Antibody variants against an NtrC family response regulator

The target was a DNA-binding NtrC family response regulator from Rhizobiaceae: MYKRTVLIVEDDLLIRMVLADTLADEGYNVIEAGTVLEAVAVLGRRKIDAVITDVDMPGGLSGLDLARMISSSDMKVPVIITSGGSIVAPEELPSDAVFMPKPYGMNAISAMVGEMTAAETRKMAS

The starting antibody Fv, numbered sequentially along each chain, was: VH: EVQLVQSGAEVKKPGESLKISCKGSGYTSTLYFIGWVRQMPGKGLEWMGMIWLLDSVTRYSPSFQGQVTISADKSITTAYLQWSSLKASDTAMYYCARQSLRYAESRKFPWGQGTLVTVSS VL: DIVMTQTPLSSPVTLGQPASISCRSSQSLESRYGANSLSWLQQRPGQPPRLLIYKVSDRASGVPDRFSGSGAGTDFTLKISRVEAEDVGVYYCMQRLYESWTFGGGTKVEIK

Predicted complex (target, then binder):
Amino acid sequence: MYKRTVLIVEDDLLIRMVLADTLADEGYNVIEAGTVLEAVAVLGRRKIDAVITDVDMPGGLSGLDLARMISSSDMKVPVIITSGGSIVAPEELPSDAVFMPKPYGMNAISAMVGEMTAAETRKMAS
Amino acid sequence: EVQLVQSGAEVKKPGESLKISCKGSGYTSTLYFIGWVRQMPGKGLEWMGMIWLLDSVTRYSPSFQGQVTISADKSITTAYLQWSSLKASDTAMYYCARQSLRYAESRKFPWGQGTLVTVSS
Amino acid sequence: DIVMTQTPLSSPVTLGQPASISCRSSQSLESRYGANSLSWLQQRPGQPPRLLIYKVSDRASGVPDRFSGSGAGTDFTLKISRVEAEDVGVYYCMQRLYESWTFGGGTKVEIK
């Protein structure tokens, strides 16, 4: 069985719960983290197929910091970055990360996870 | 290579409708968006709005909200810009441009060749 | 809303001489994460715009090294060290966000 695992990094409990339920209903294993440090610990212990992270996180590190850590490592984990407002520009993202502004529809974020975890997402970088 | 090919020049009268197109090639992914830009004769570039191909969600410049409709057909990788009732002041060159949701592709900011729309009484 | 103002509006230059184009934004373009996000476009006569500079100072593929960008915050500059005939056109500064795009008013470079 090839069940993909998604790490959700979000400090808002309601947003995190709804997103986790949506992805679980679509057949993903879901792991949740409320801070970037928790997310780093998960990435060190588990094989993760995709990360969804909010930019604005408590604990001194942002979702952009997390994405840059993943990009600078040998992990080949696609990252979806979410943010409220319009401050994140394409130039701020690591090369394989994608952006989804808040508020997002659950169908849209789920579709983005699907494309990011499929073999087709590797062709986007060429 | 990503390429954008726009529909041909249009000559219209005020009050007529129009739908122009921007057809992309070179990828099958939907992780990008198409922006539409107006350039009035002798003037600069004005952002009109954009559409995300993934979910067909549109965003409009406040100046163009309610003035045009942006849409897409993902099955043929085509975005559209549409007027229900043209005005003479809509006479301009219209460009589409593609921006990837991934930074590596954002360095390649391809533009269509433009569609000249002339609206005269 | 961000307004970007370019100066000069027109820059007639002798071939082989430098040109300098300024872009000033009404608000800082620096993200709270330290990145300045500004691009420059070149529009040659009769052609669509093309990306020239991104990330303030990084040249797009195929752009000659006579083009350089600099700046931070609200003040940005595009320089052409030695203007060539193919550099004639209009140059725009631009901020590309995932939710909106903003253009400067443009600067026409022409040979005198």
């Amino acid at each position: 069985m090839y069940k993909r695992t998604v790490l959700i990094v979000e400090d808002d409990l309601l947003i995190r719960m709804v997103l986790a339920d949506t992805l679980a209903d679509e057949g993903y294993n879901v792991i949740e983290a409320g801070t970037v440090l928790e997310a780093v610990a998960v990435l060190g212990r588990r094989k993760i197929d995709a990360v969804i992270t909010d930019v604005d996180m408590p604990g001194g590190l942002s979702g952009l910091d997390l994405a840059r850590m993943i990009s600078s490592s040998d992990m080949k984990v696609p990252v979806i970055i979410t943010s409220g407002g319009s401050i994140v520009a394409p130039e701020e993202l690591p090369s394989d990360a994608v952006f989804m502004p808040k508020p997002y529809g659950m169908n849209a974020i789920s579709a983005m996870v699907g494309e990011m975890t499929a073999a087709e997402t590797r062709k986007m970088a060429s | 290579e990503v390429q954008l090919v726009q529909s041909g020049a249009e000559v219209k009268k005020p009050g007529e409708s129009l739908k122009i197109s921007c057809k992309g090639s070179g990828y099958t992914s939907t992780l990008y968006f198409i922006g539409w830009v107006r350039q009035m004769p002798g003037k600069g570039l004005e952002w009109m709005g954009m559409i995300w191909l993934l979910d067909s969600v549109t965003r409009y410049s406040p100046s163009f909200q309610g003035q045009v409709t942006i849409s897409a057909d993902k099955s043929i990788t085509t975005a559209y810009l549409q007027w229900s009732s043209l005005k003479a002041s809509d006479t301009a060159m219209y460009y589409c441009a593609r921006q990837s949701l991934r930074y590596a592709e954002s360095r390649k900011f391809p533009w269509g060749q433009g569609t000249l729309v002339t609206v005269s009484s | 809303d961000i307004v970007m103002t370019q100066t000069p509006l027109s820059s007639p230059v002798t071939l082989g001489q430098p040109a300098s184009i300024s872009c000033r934004s009404s608000q800082s373009l620096e993200s709270r994460y330290g990145a300045n996000s500004l691009s420059w476009l070149q529009q040659r006569p009769g052609q669509p715009p093309r990306l020239l500079i991104y990330k303030v100072s990084d040249r797009a593929s195929g752009v000659p090294d006579r083009f350089s960008g600099s700046g931070a915050g609200t003040d940005f500059t595009l320089k052409i060290s030695r203007v060539e005939a193919e550099d004639v056109g209009v140059y725009y500064c631009m901020q590309r966000l995932y939710e909106s795009w903003t253009f400067g008013g443009g600067t026409k470079v022409e040979i005198k």

All structures and effects on binding were computed from models of the interface, and none was measured.

Round 1 applied VH V57N, A104K and S106L to the starting design, which could not be placed reliably on the target. Modelled in complex, the variant seemed a far stronger binder and became the parent. VH Asn57 hydrogen-bonded to the backbone of target Lys102 and Pro103, and VH Leu106 lay against target Pro90 and Glu91. VH Lys104 formed a salt bridge with target Asp96, despite the nearby like charge of Lys123. Together these contacts probably settled the pose.

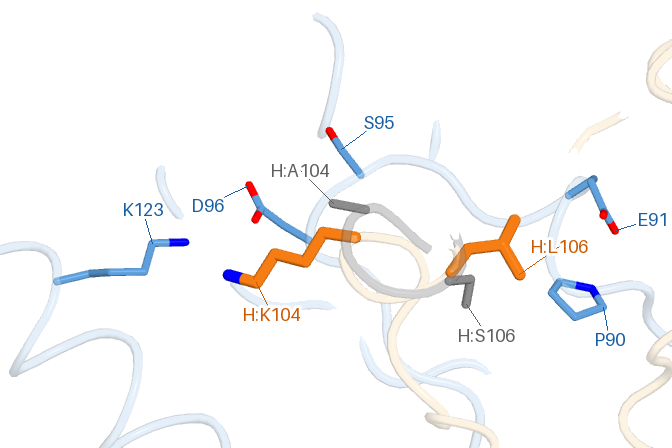
VH A104K and S106L, old side chains gray and new ones orange, with target Pro90, Glu91, Asp96 and Lys123 in blue. Dashes in these pictures mark polar contacts in a single prediction; the text goes by what most predictions agree on, which may be fewer bonds.

Round 2 combined VH L54I and Y103G with VL S31D. VH Leu54 had touched target Ala108 and Ala111, VH Tyr103 had covered target Leu93 to Ser95, and VL Ser31 had met target Glu92. The variant was predicted to perform far better than the parent and replaced it. VH Ile54 also reached target Met100 and Met112, while VL Asp31 stayed beside Glu92 despite their like charges. VH Gly103 kept a backbone hydrogen bond to target Ala97, and VH Lys104 gained one to Ser95. Glycine may have let CDR-H3 fit the target backbone more closely.

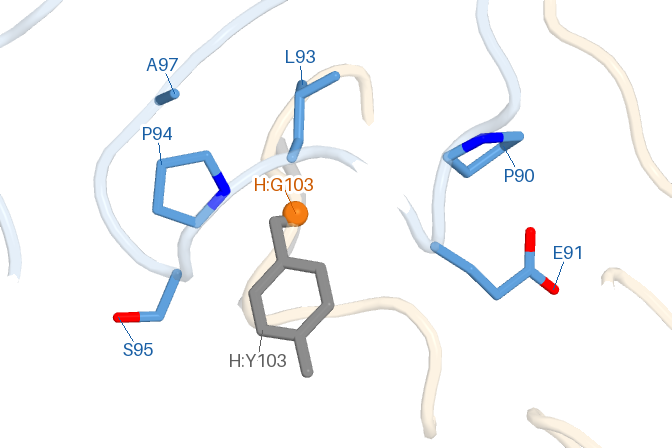
VH Y103G with target Leu93, Pro94, Ser95 and Ala97.

Round 3 tested VH G103Y alone, at the glycine bonded to target Ala97. The replacement was predicted to be strongly affinity-reducing and was dropped. Tyrosine rested on target Glu91 and Leu93 to Ser95, but the loop lost its backbone bonds to target Ser95, Ala97 and Phe99. Side-chain packing apparently could not make up for backbone pairing.

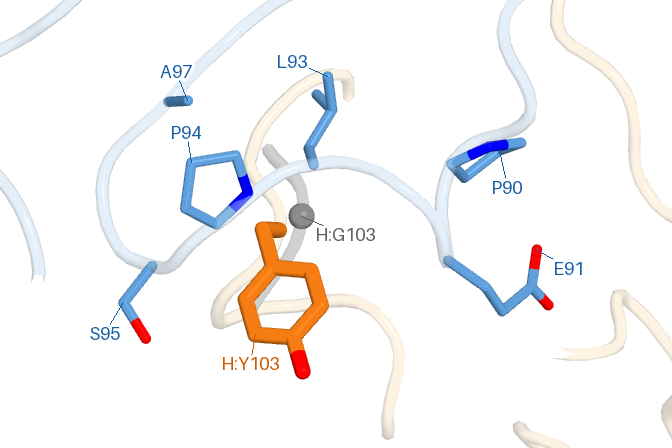
VH G103Y with target Glu91, Leu93, Pro94, Ser95 and Ala97.

Round 4 made VH G103M and K104L with VL Y33W. The old VH residues had paired with the target backbone, and VL Tyr33 had touched target Leu64, Arg68 and Glu92 and hydrogen-bonded to Asp65. The modelled variant seemed a weaker binder, so the parent stayed. VH Leu104 kept the bond to target Ser95, but those to Ala97 and Phe99 disappeared, perhaps again because of a side chain at VH 103. VL Trp33 touched target Asp65 without hydrogen bonding.

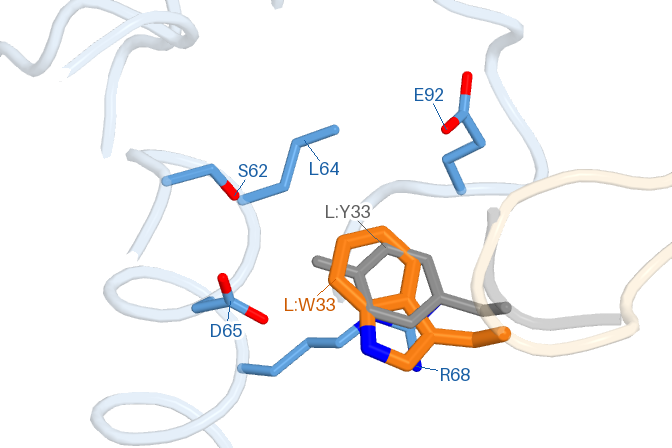
VL Y33W with target Leu64, Asp65, Arg68 and Glu92.

Round 5 joined VH L101H to VL Y33L and Y98F. VH Leu101 had touched target Val98 and paired with Phe99, VL Tyr33 had sat by target Leu64 and Asp65, and VL Tyr98 had covered target Val88 to Pro90, Leu93 and Phe99. The variant was predicted to perform worse than the parent and was set aside. VH His101 and VL Phe98 kept most of the old contacts, whereas VL Leu33 only grazed target Arg68. That lost packing was a plausible cause, though not isolated.

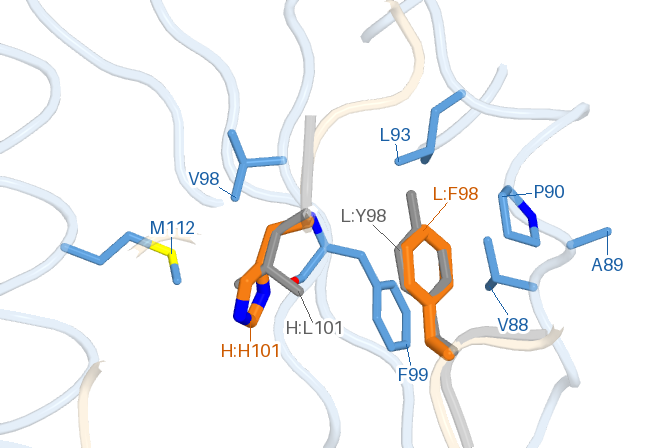
VL Y98F and VH L101H with target Pro90, Leu93, Val98 and Phe99.

Round 6 tried only VH L101F, at the leucine lying along target Val98 and Phe99. Its computed effect was affinity-reducing, and leucine was retained. Phenylalanine still touched Val98 but lost the backbone bond to Phe99, and VH Ile54 lost contact with target Met100 and Ala108. The larger ring probably displaced the surrounding loops.

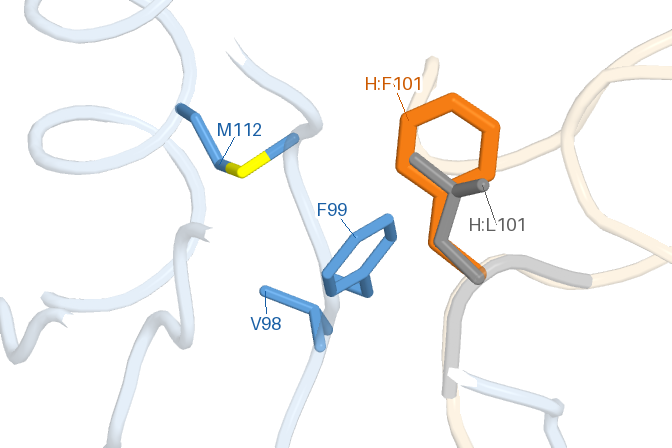
VH L101F with target Val98, Phe99 and Met112.

Round 7 made VL Y33F, removing the hydroxyl from the tyrosine that hydrogen-bonded to target Asp65. In the modelled complex the variant appeared a stronger binder, and it became the parent. VL Phe33 packed against target Val55, Leu64 and Glu92. VL Arg32 traded earlier contacts for a salt bridge with target Asp56, and VL Asp31 bonded to the backbone of target Ala89. A nonpolar ring of this size seemed to suit the hydrophobic patch and let CDR-L1 resettle.

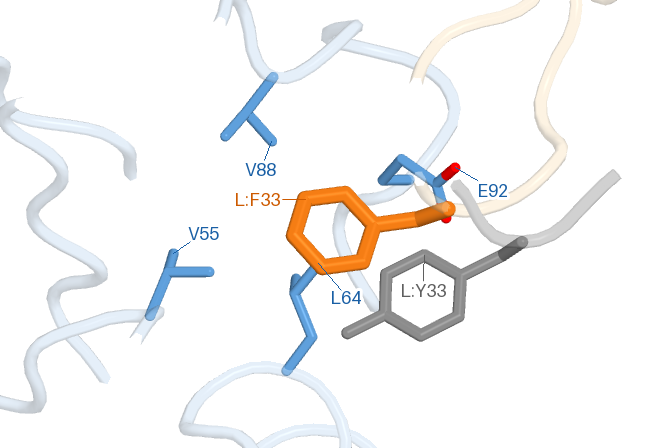
VL Y33F, with the old binder laid onto the new pose, beside target Val55, Leu64, Val88 and Glu92.

Round 8 combined VH L31H, Q99V and K104R. The old residues had, respectively, touched target Met112 and Glu115, brushed Pro90, and paired with Ser95. The variant was predicted to perform far worse than the parent and was discarded. VH His31 hydrogen-bonded to target Glu115, and VH Arg104 formed a salt bridge with target Asp96. However, VH Ser29 and Thr30 lost their bonds to Glu115, which may have outweighed the gains.

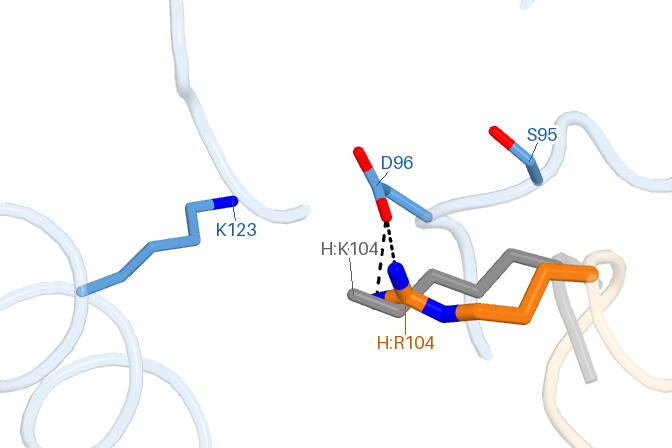
VH K104R with target Ser95, Asp96 and Lys123.

Round 9 paired VH K104R with VL N36Q and S37N. VH Lys104 had rested on target Ser95, while VL Asn36 had grazed target Glu91 and VL Ser37 had hydrogen-bonded to it. The set was predicted to be strongly affinity-reducing and was not kept. VL Asn37 preserved that bond and VH Arg104 again reached target Asp96, but VH Leu101 lost its pairing with target Phe99. Arginine, shared with round 8, was a reasonable suspect, although it was not tested alone.

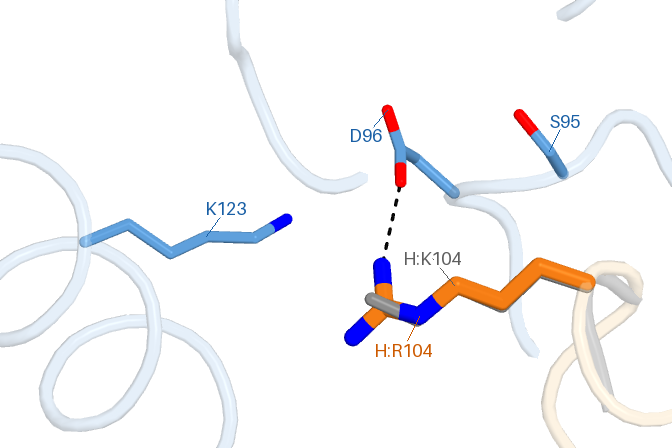
VH K104R beside target Ser95, Asp96 and Lys123.

Round 10 made VH W52I and L106N with VL Y98L. VH Trp52 had touched target Pro101, VH Leu106 target Pro90 and Glu91, and VL Tyr98 target Pro90, Leu93 and Phe99. Modelled with the target, the variant seemed a weaker binder, and the parent stood. VH Ile52 kept its contact and VL Leu98 added a backbone bond to target Val88. Yet VH Asn106 no longer met target Glu91, and CDR-L1 lost its links to target Ala89 and Asp56, which possibly mattered more.

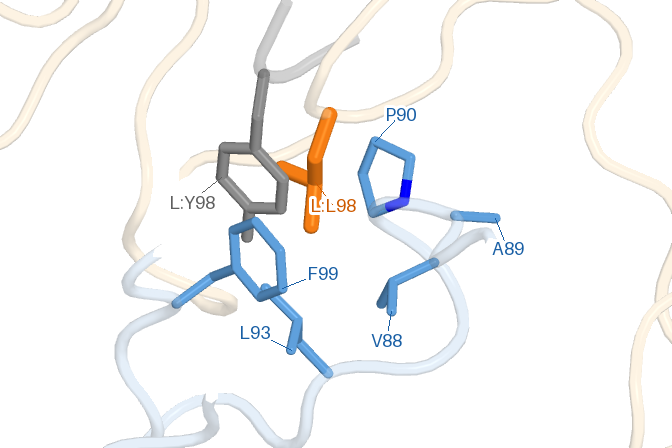
VL Y98L with target Val88, Ala89, Pro90, Leu93 and Phe99.

Round 11 introduced VH F33L, W52L and I54L. VH Phe33 had made no lasting contact, VH Trp52 had touched target Pro101, and VH Ile54 target Met100, Ala108 and Ala111. The variant was predicted to perform better than the parent and succeeded it. VH Leu33 likewise lacked a steady contact, VH Leu52 stayed on target Pro101, and VH Leu54 added target Met112. VH Asn57 engaged target Pro103, and VH Leu101 reached Pro101. The smaller side chains may have allowed a closer fit, but no single replacement could be credited.

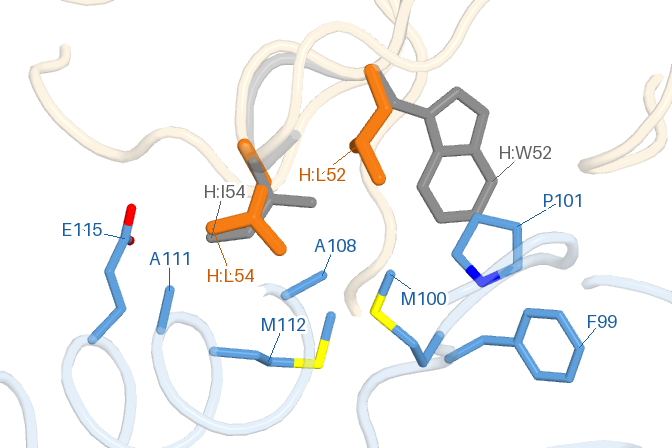
VH I54L and W52L with target Met100, Pro101, Ala108, Ala111 and Met112.

Round 12 combined VH T30K and L106N with VL Y98V. VH Thr30 had hydrogen-bonded to target Glu115, and VH Leu106 and VL Tyr98 had both packed around target Pro90. The computed effect was strongly affinity-reducing, so the parent remained. No reliable pose emerged, leaving the loss of those contacts only a possible explanation.

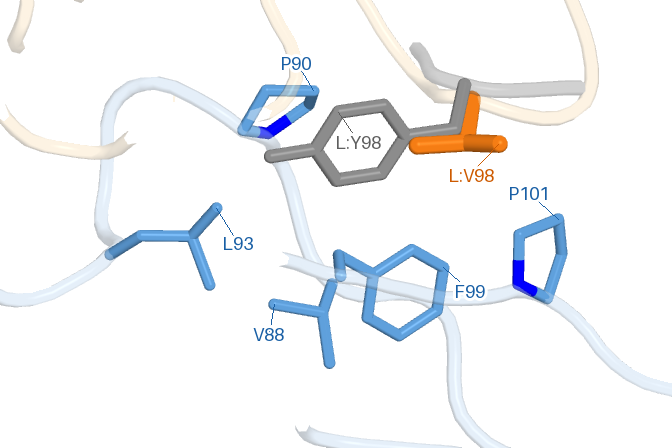
VL Y98V with target Pro90, Leu93 and Phe99.

Round 13 tested VL L97M, at a leucine that had touched target Ile87. The modelled variant seemed no different as a binder, and the parent was kept. Methionine touched target Ala89 instead, apparently an even exchange of nonpolar contacts.

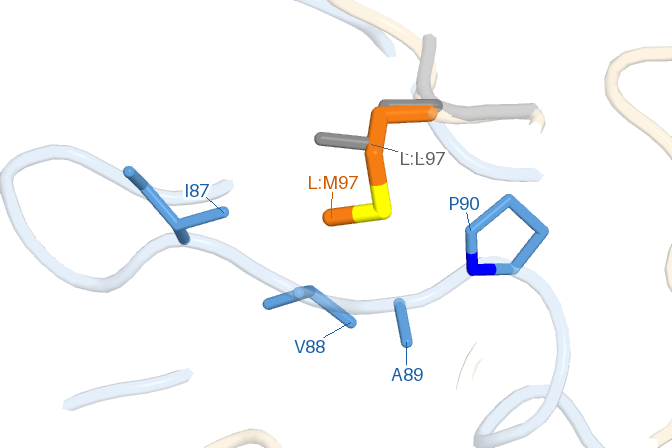
VL L97M with target Ile87, Val88, Ala89 and Pro90.

Round 14 made VL A35L, L97R and Y98K. VL Ala35 had sat against target Glu91 and Glu92, VL Leu97 against target Ile87, and VL Tyr98 against target Pro90, Leu93 and Phe99. The variant was predicted to perform far worse than the parent and was dropped. It could not be placed with confidence, so contacts gave no explanation, but charged side chains probably suited that nonpolar surface poorly.

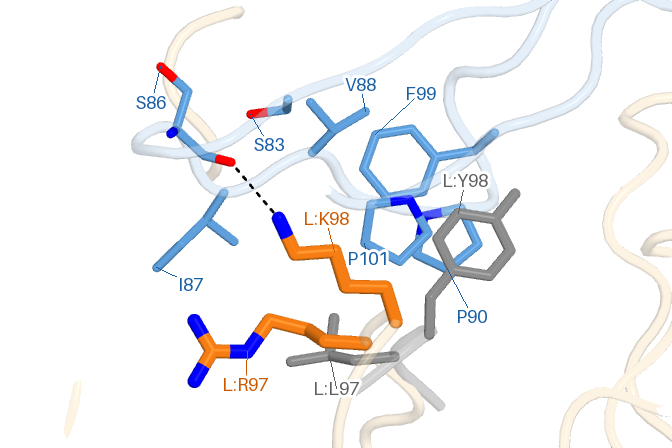
VL Y98K and L97R with target Ile87, Val88, Pro90 and Phe99.

The best design came from round 11 and was predicted to bind far better than the start. It carried VH F33L, W52L, V57N, Y103G, A104K and S106L with VL S31D and Y33F: VH: EVQLVQSGAEVKKPGESLKISCKGSGYTSTLYLIGWVRQMPGKGLEWMGMILLLDSNTRYSPSFQGQVTISADKSITTAYLQWSSLKASDTAMYYCARQSLRGKELRKFPWGQGTLVTVSS VL: DIVMTQTPLSSPVTLGQPASISCRSSQSLEDRFGANSLSWLQQRPGQPPRLLIYKVSDRASGVPDRFSGSGAGTDFTLKISRVEAEDVGVYYCMQRLYESWTFGGGTKVEIK

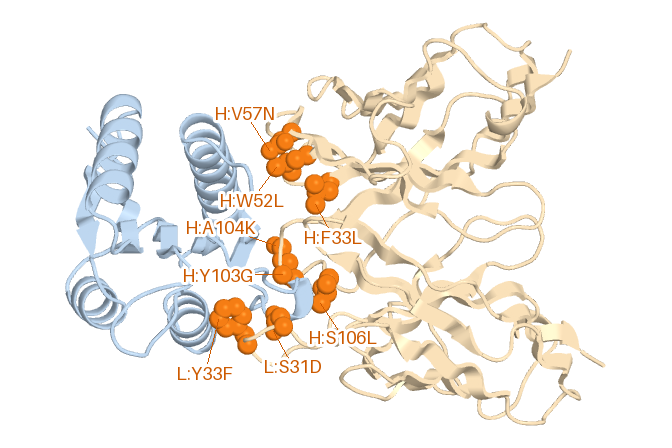
The final complex, with the target pale blue, the binder pale orange and side chains differing from the start as orange spheres.

The predictions favored a CDR-H3 that paired its backbone with target Ser95, Ala97 and Phe99, using VH Lys104, Gly103 and Leu101. Around it they favored hydrophobic packing: VH Leu52 and Leu54 near target Met100, Pro101 and the Ala108 to Met112 helix, VH Leu106 and VL Tyr98 around target Pro90, and VL Phe33 against target Val55 and Leu64. Polar contacts completed the interface, with VH Ser29 and Thr30 at target Glu115, VH Asn57 at target Pro103, and CDR-L1 at target Asp56, Glu91 and Glu92. VL 97 accepted leucine or methionine.

The clearest things to avoid, by prediction, were tyrosine at VH 103, phenylalanine at VH 101 and the tyrosine hydroxyl at VL 33. Arginine at VH 104, asparagine at VH 106, replacing VL Tyr98 and adding positive charge to CDR-L3 were also disfavored, though each was tested only alongside other replacements.